# A nanobody against a fungal ricin B lectin domain

The target is a ricin B lectin domain-containing protein from Aspergillaceae, possibly a single domain of it: MKVSAMLSLLAMHSCQALAQYLEGTYAVASAGTELYLADASGTITFKEGDPQAWFFIEADIDQYAIVNNGTNQYINCGSEEGAICSTSATAQLFLINNISGDIYTFQDPGSELLLHRNSNNQLDLSPPTPTNDESFQLTQI

The starting nanobody, numbered sequentially rather than by an antibody scheme: QVQLQESGGGLVQAGGSLRLSCAASGSILTDALMGWYRQAPGKQREFVAISNTEGPLIAGSVKGRFTISRDNAKNTVYLQMNSLEPEDTAVYYCNVLDGYYEYWGQGTQVTVSA

Predicted starting complex, target first:
Amino acid sequence: MKVSAMLSLLAMHSCQALAQYLEGTYAVASAGTELYLADASGTITFKEGDPQAWFFIEADIDQYAIVNNGTNQYINCGSEEGAICSTSATAQLFLINNISGDIYTFQDPGSELLLHRNSNNQLDLSPPTPTNDESFQLTQI
Amino acid sequence: QVQLQESGGGLVQAGGSLRLSCAASGSILTDALMGWYRQAPGKQREFVAISNTEGPLIAGSVKGRFTISRDNAKNTVYLQMNSLEPEDTAVYYCNVLDGYYEYWGQGTQVTVSA
Repeated sequence: MKVSAMLSLLAMHSCQALAQYLEGTYAVASAGTELYLADASGTITFKEGDPQAWFFIEADIDQYAIVNNGTNQYINCGSEEGAICSTSATAQLFLINNISGDIYTFQDPGSELLLHRNSNNQLDLSPPTPTNDESFQLTQI
Repeated sequence: QVQLQESGGGLVQAGGSLRLSCAASGSILTDALMGWYRQAPGKQREFVAISNTEGPLIAGSVKGRFTISRDNAKNTVYLQMNSLEPEDTAVYYCNVLDGYYEYWGQGTQVTVSA
């Protein structure tokens, strides 16, 4: 017990010191696809073709607001399961987690739901699943 | 080309206040995001606050102490910094996101003495 508690404390300090940093502009793809995140007149979808630019702002540790550079609007999904995300003047923060390399998940901290590509290729919120349509590849541009 | 001019930095005692200004020259969109980042010696540049025409986003580390406001007619953003502490000591940079263009000011030094 005492040794386990010490190791947990040291691991917690190490994790805090290794906070991820994604400030900057990215193309965002649904992982394993050529489908890129796009603002289509306020509705956020995944499309083939030339990617749009998304600016990431770390407003709290590992929590980001995501801005479409073309419209200067934030991603906002509310907090309900299956809610379709839109661009909005009101920011929402997403907790990031690096899965591997340049692949990330994005969690709404309040609901604990993840950003997800639904069956209509729209961005929404969904309960966590291990891999699939809840992972996104970020390419700096 | 847009140029950003910061002003209002300086030396202040802990607990004091400062107001920073950043005026954008040239043409920017009315829905451009205008705001502030800061960089302390030996640290990575960090977000402070940014505003569009609808409202602000404030970094958690300064929420409740700093506020951001904007005069769209003058293309000017202001950062009101209250309850300043020595850890707020940094160079403060104006930042503008205007479509696909990102602009940065030259920075203004803020020093908070104990």

Every structure and every effect on binding here is a computational judgment of a modelled interface, not a measurement.

## The CDR2 and CDR3 loops

Design 1 makes the binder mutations N52S, A59F and E102W, and predicted affinity falls sharply. In the parent, meaning the best design so far, N52 grazes target N72, Y74 and A89, binder A59 grazes target A59, and E102 grazes target F55. The variant cannot be placed reliably, so the cause is unclear.

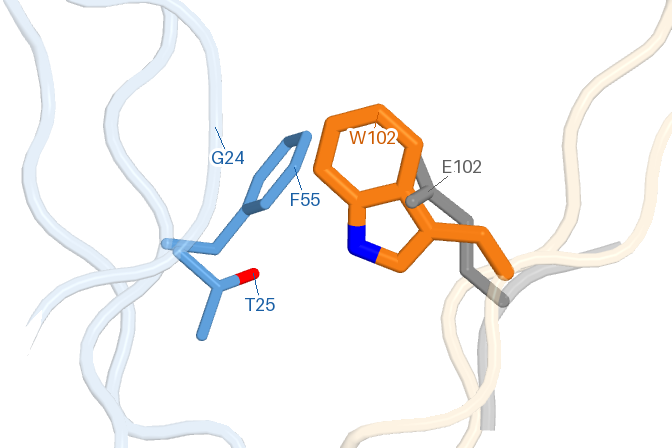
E102W laid onto the parent's pose near target G24, T25 and F55, with the old side chain gray, the new one orange and target residues blue. These views use one predicted model apiece and draw its polar contacts as dashes; a bond that most other predictions lack is treated as absent in the text.

Design 2, with L33P, I50L, L97K and E102L, is far less likely to bind, by the model. Parent L33 lies against target V67 and N72, I50 against target I57, and L97 against target F55. No dependable pose emerges, but proline and a charged lysine may disturb this largely nonpolar packing.

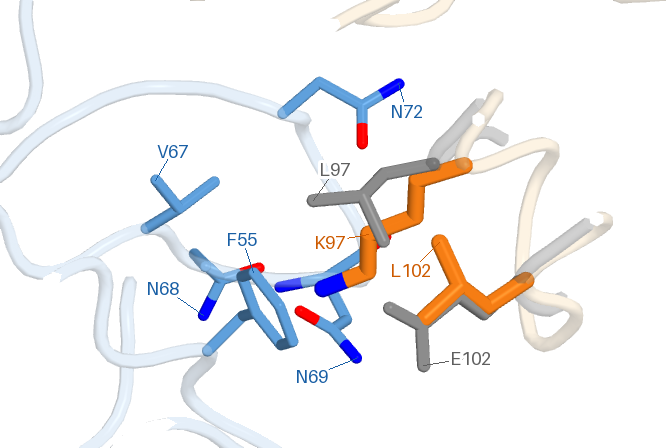
L97K and E102L laid onto the parent's pose near target F55, V67, N69 and N72.

In design 3, G99N, predicted affinity rises. Glycine only brushes target N69 and N72, whereas asparagine hydrogen-bonds to N72 through its backbone and side chain. Amides both donate and accept hydrogen bonds, which plausibly makes these asparagines good partners. Binder N52 also gains a bond to the target A89 backbone, while I50 leaves target I57. This design becomes the parent.

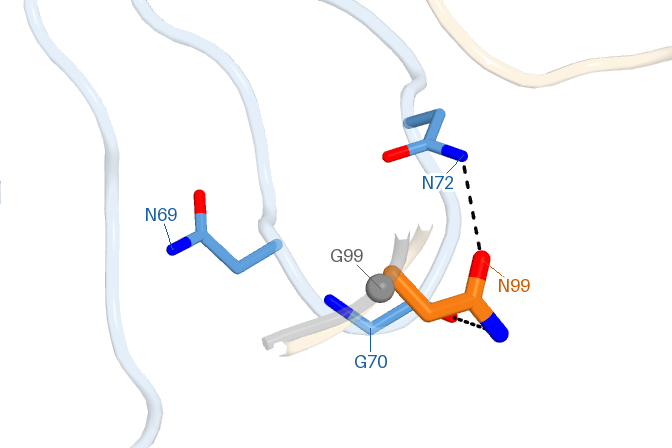
G99N beside target N69, G70 and N72.

Design 4 combines N52F, N99G, Y100F and E102G, and predicted affinity falls steeply. The side chains that bond to target A89 and N72 are both removed. That may contribute, though there is no trustworthy pose to check.

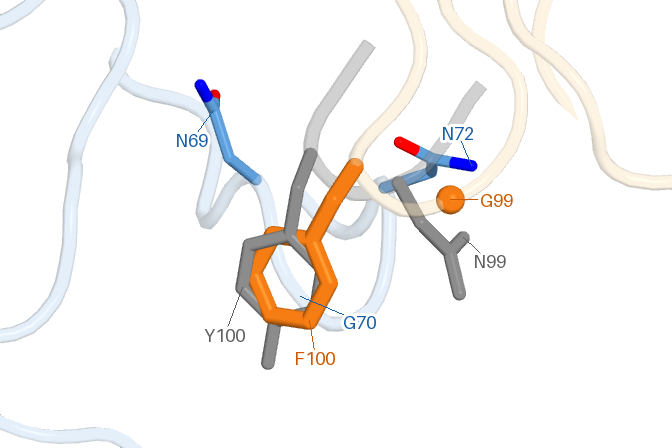
Y100F and N99G laid onto the parent's pose near target N69, G70 and N72.

Design 5, D98N, leaves predicted affinity about level. Aspartate only skims target N72, and asparagine makes no lasting contact, so the charge seems to matter little. Binder L33 gains packing on N72 as N99 loses its backbone bond there. The parent stays.

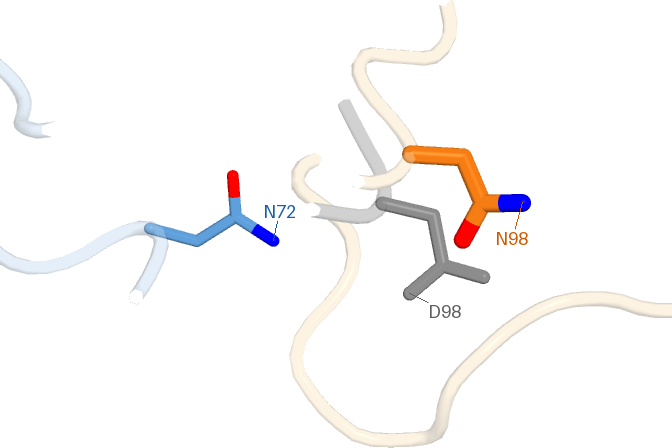
D98N beside target N72.

Design 6, L97R, is about as likely to bind as the parent, by the model. Arginine still rests on target F55, probably through its long aliphatic stem, and adds a hydrogen bond to target N69. Binder L33 gains contact with target N72, but L57 leaves target A91 and N99 loses its backbone bond to N72. These shifts may cancel, and leucine is kept.

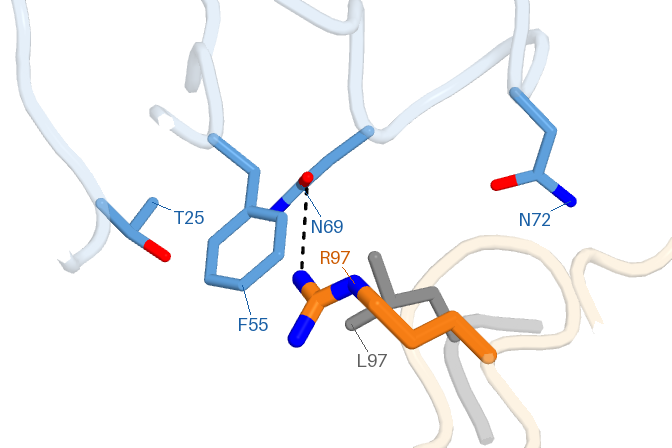
L97R among target T25, F55, N69 and N72.

With L33Y, L97T and Y100F in design 7, predicted affinity falls far. These positions abandon target V67, F55 and G70 as the nanobody docks differently: Y33 meets target I99, T97 meets target L18 and I99, and F100 pairs backbones with L18. The move suggests that the combination fits the original site poorly.

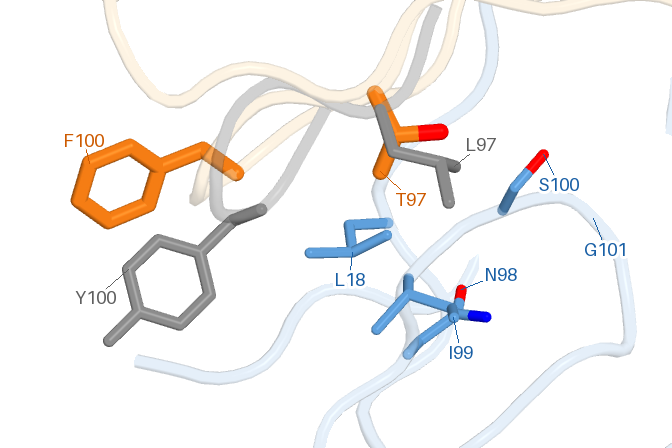
L97T and Y100F near target L18, N98 and I99, with the parent laid onto the variant's pose.

Design 8 carries N52T, D98N, N99G and Y100G, and is less likely to bind, by the model. T52 leans on target Y74 instead of bonding to target A89, and G99 loses hold of target N72. New backbone bonds, from G100 to target N69 and from L97 to N72, apparently do not compensate.

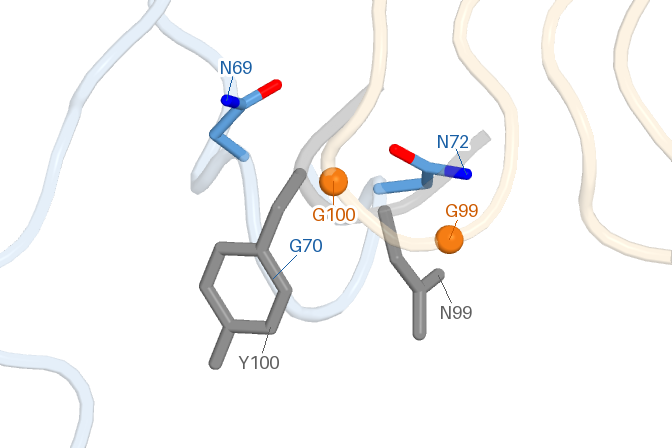
N99G and Y100G beside target N69, G70 and N72.

## Around target A59, V67 and Y74

Design 9 makes I58P, and predicted affinity falls sharply. Either residue merely grazes target A59, so direct contact does not explain it. Proline lacks a backbone NH and may distort the segment carrying binder L57 and G60, which both engage that alanine. Distant contacts shift too: binder Q44 leaves target Y21, while I50 regains target I57.

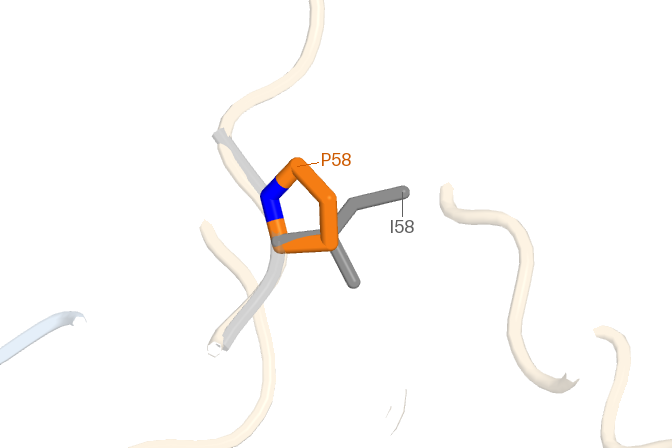
I58P on the binder, with no target residue close enough to draw.

Design 10, L33S, is much less likely to bind, by the model. Leucine sits against target V67, whereas the small, polar serine scarcely reaches target N72. Binder N52 loses its bond to target A89, and N99 its backbone bond to N72. Leucine may therefore both supply nonpolar packing and steady the neighboring loops.

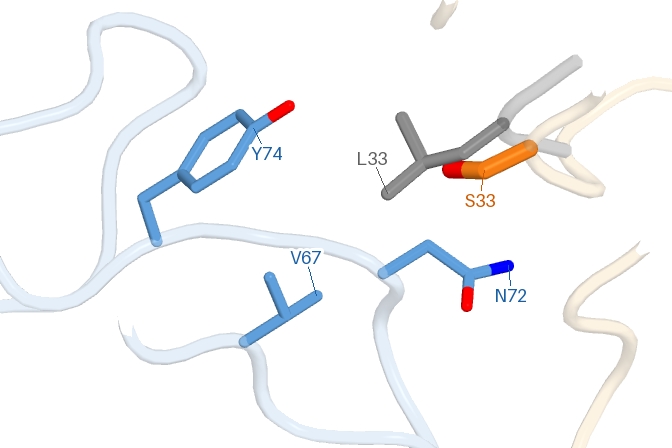
L33S near target V67, N72 and Y74.

Design 11 brings N52M, L97M and E102F, with a large fall in predicted affinity. M97 and F102 both contact target F55, and M52 rests on target Y74. However, position 52 no longer bonds to target A89, and binder L57 leaves target A91. Added hydrophobic contact seems a poor exchange, although no mutation is isolated.

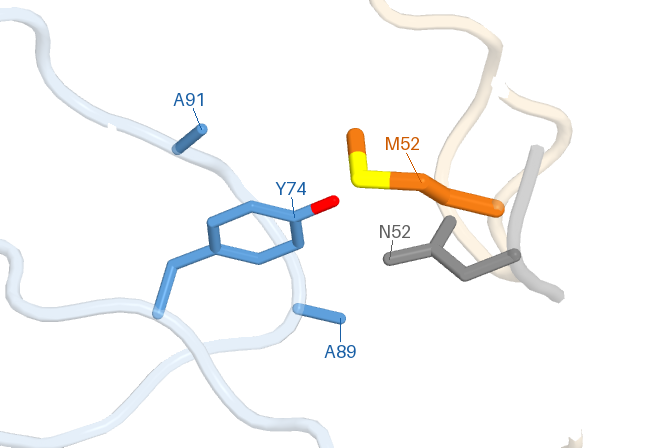
N52M near target Y74, A89 and A91.

Design 12 has L33I, E54F, A59D and L97Q, and predicted affinity falls heavily. Parent L33, E54 and L97 sit against target V67, A89 and F55, respectively, so several packing sites change together. Without a credible pose, the damage cannot be traced.

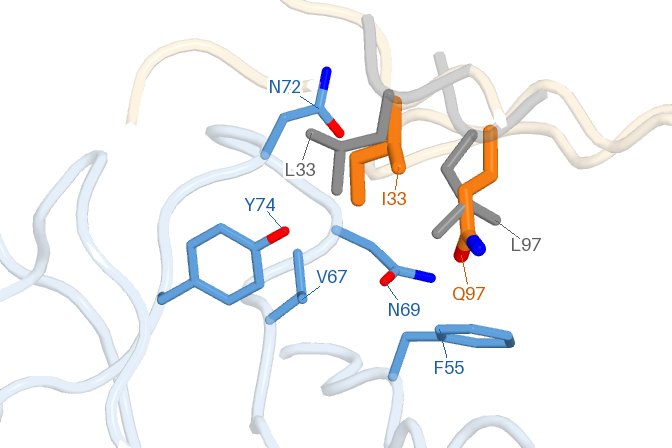
L33I and L97Q laid onto the parent's pose near target F55, V67, N72 and Y74.

## Around target N72 and A89

Design 13, with D31N, Y100G and E102Q, is more likely to bind, by the model. D31 holds target N72 only through its backbone. N31 keeps that bond, adds a side-chain bond and packing there, and bonds to the target T71 backbone, plausibly because an amide can donate where a carboxylate cannot. G100 gives up the tyrosine's contact with target G70, Q102 settles on target F55, and binder D98 now bonds to N72. The mutations share the credit and all pass to the new parent.

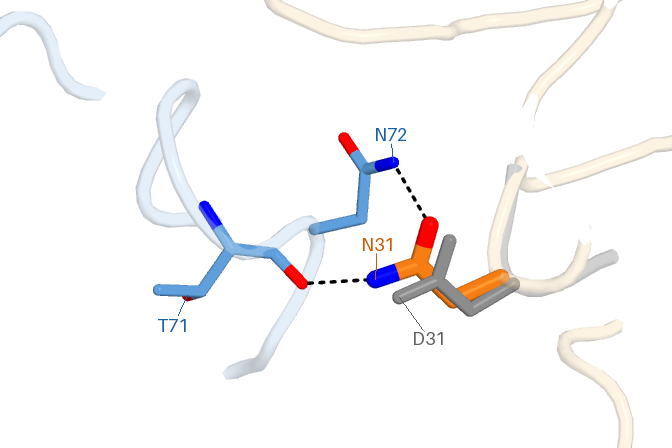
D31N beside target T71 and N72.

Design 14 adds L33V, D98Y and Q102W, and predicted affinity falls steeply. Leucine spans target V67, N72 and Y74, but the shorter valine reaches only N72. Y98 loses the aspartate's bond to N72, and binder N31 keeps only its backbone bond. W102 stays on target F55 and bonds to target N69, which apparently cannot offset the losses.

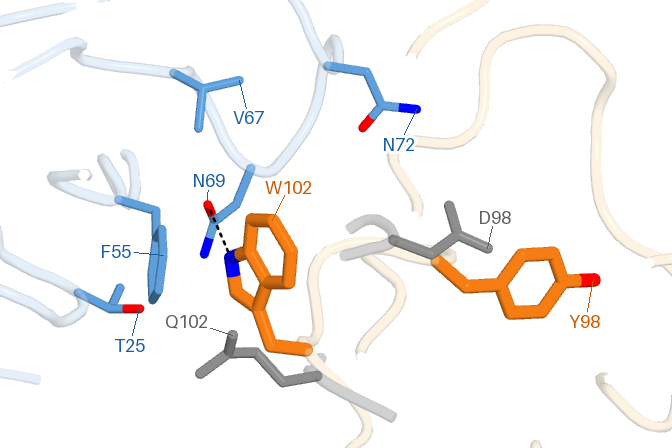
Q102W and D98Y near target F55, V67, N69 and N72.

N31L, N52V and G100F make design 15 far less likely to bind, by the model. L31 retains just the backbone bond to target N72, V52 trades target A89 for Y74, and F100 touches target A53. Binder D98 and N99 also lose bonds to N72. Nonpolar side chains probably cannot sustain this polar network.

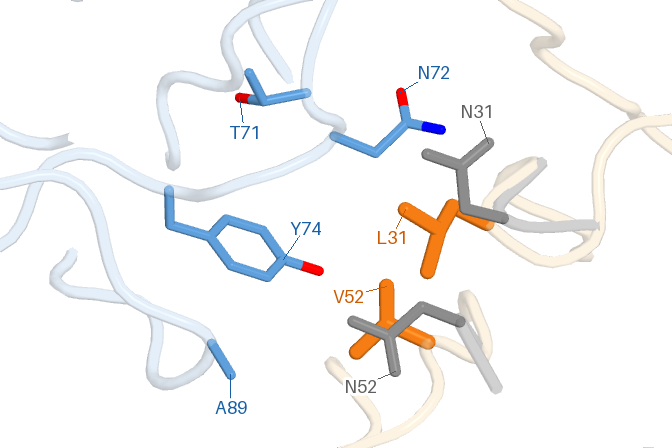
N31L and N52V near target T71, N72, Y74 and A89, with the parent laid onto the variant's pose.

In design 16, D98W, predicted affinity is essentially unchanged. Tryptophan forfeits the bond to target N72, and binder N31 keeps only its backbone bond, so those interactions appear dispensable here. Compensation may come from backbone bonds of binder R45 to target Y21 and L97 to N72, and from F47 meeting target E58. The parent keeps D98.

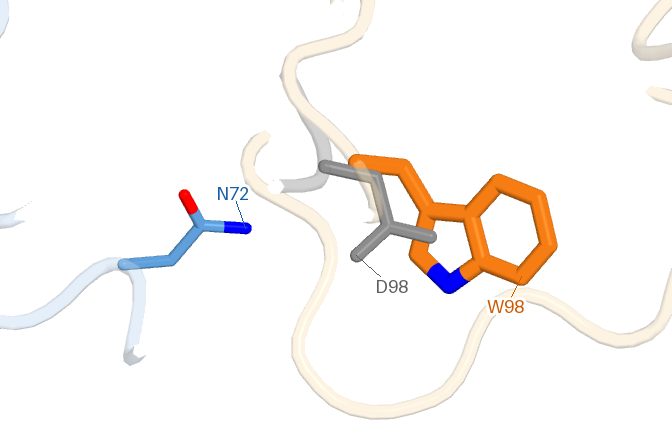
D98W beside target N72.

Design 17 combines L29A, M34L, G55S and P56A, and predicted affinity rises. G55 has no stable contact, whereas the serine hydroxyl bonds to the backbone of target A89. A29, L34 and A56 make no persistent target contact, and binder L33 slips off target V67. The serine offers the most visible explanation, but the others may help by shaping the loops. All four are carried forward.

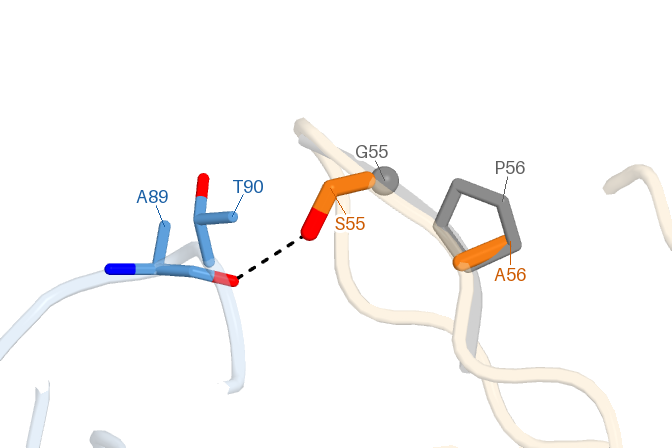
G55S and P56A near target A89 and T90.

Design 18, with A32G, D98L and G100L, is less likely to bind, by the model. G32 and L100 stay marginal, like the residues they replace. L98 loses the aspartate's bond to target N72, and binder N31 is reduced to its backbone bond, though L33 and L97 gain target V67. Since D98W tolerates similar losses, these contacts do not fully explain the fall.

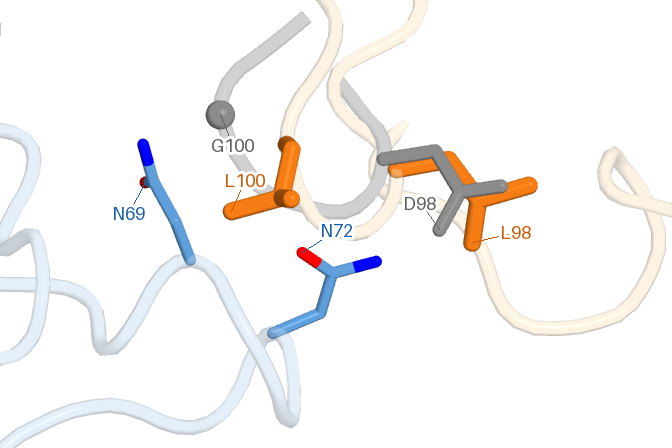
G100L and D98L near target N69 and N72.

## The whole interface

The best design is design 17, with a confidently modelled interface and predicted affinity far above that of the start. It carries L29A, D31N, M34L, G55S, P56A, G99N, Y100G and E102Q.

Its sequence: QVQLQESGGGLVQAGGSLRLSCAASGSIATNALLGWYRQAPGKQREFVAISNTESALIAGSVKGRFTISRDNAKNTVYLQMNSLEPEDTAVYYCNVLDNGYQYWGQGTQVTVSA

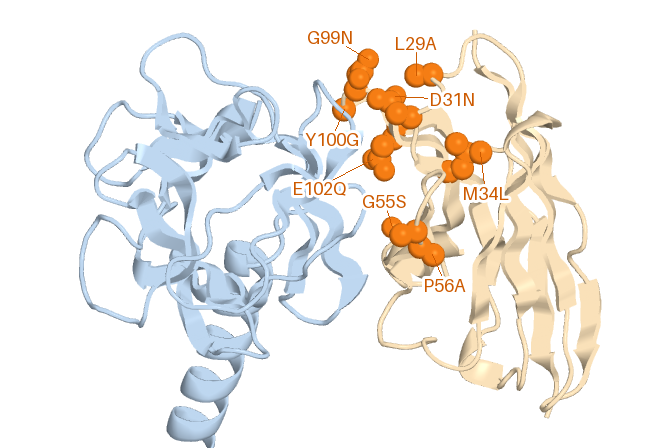
The final complex, with the target pale blue, the binder pale orange and side chains that differ from the start as orange spheres.

The predictions favor compact hydrogen-bonding side chains facing target N72 and the backbones of T71 and A89. Binder N31 and N99 serve the N72 region, and N52 and S55 serve A89. Only G99N improves the prediction in isolation, and every design replacing N52 fares worse, though always with other mutations present.

They also favor nonpolar packing nearby: binder L33 on target N72 and Y74, F47 on target I57 and A59, and L57 on target A59 and A91. Target F55 takes binder L97 and Q102, with arginine tolerated at 97. The framework adds bonds from Y37 to target E23 and from G60 to the target A59 backbone, neither probed by mutation. Binder position 98 accepts asparagine or tungsten-free aromatic bulk such as tryptophan, and position 100 needs no large side chain.

The predictions argue against shrinking binder L33, putting proline at 58, and combinations that exchange the amides at 31 and 52 for hydrophobic groups or remove the one at 99.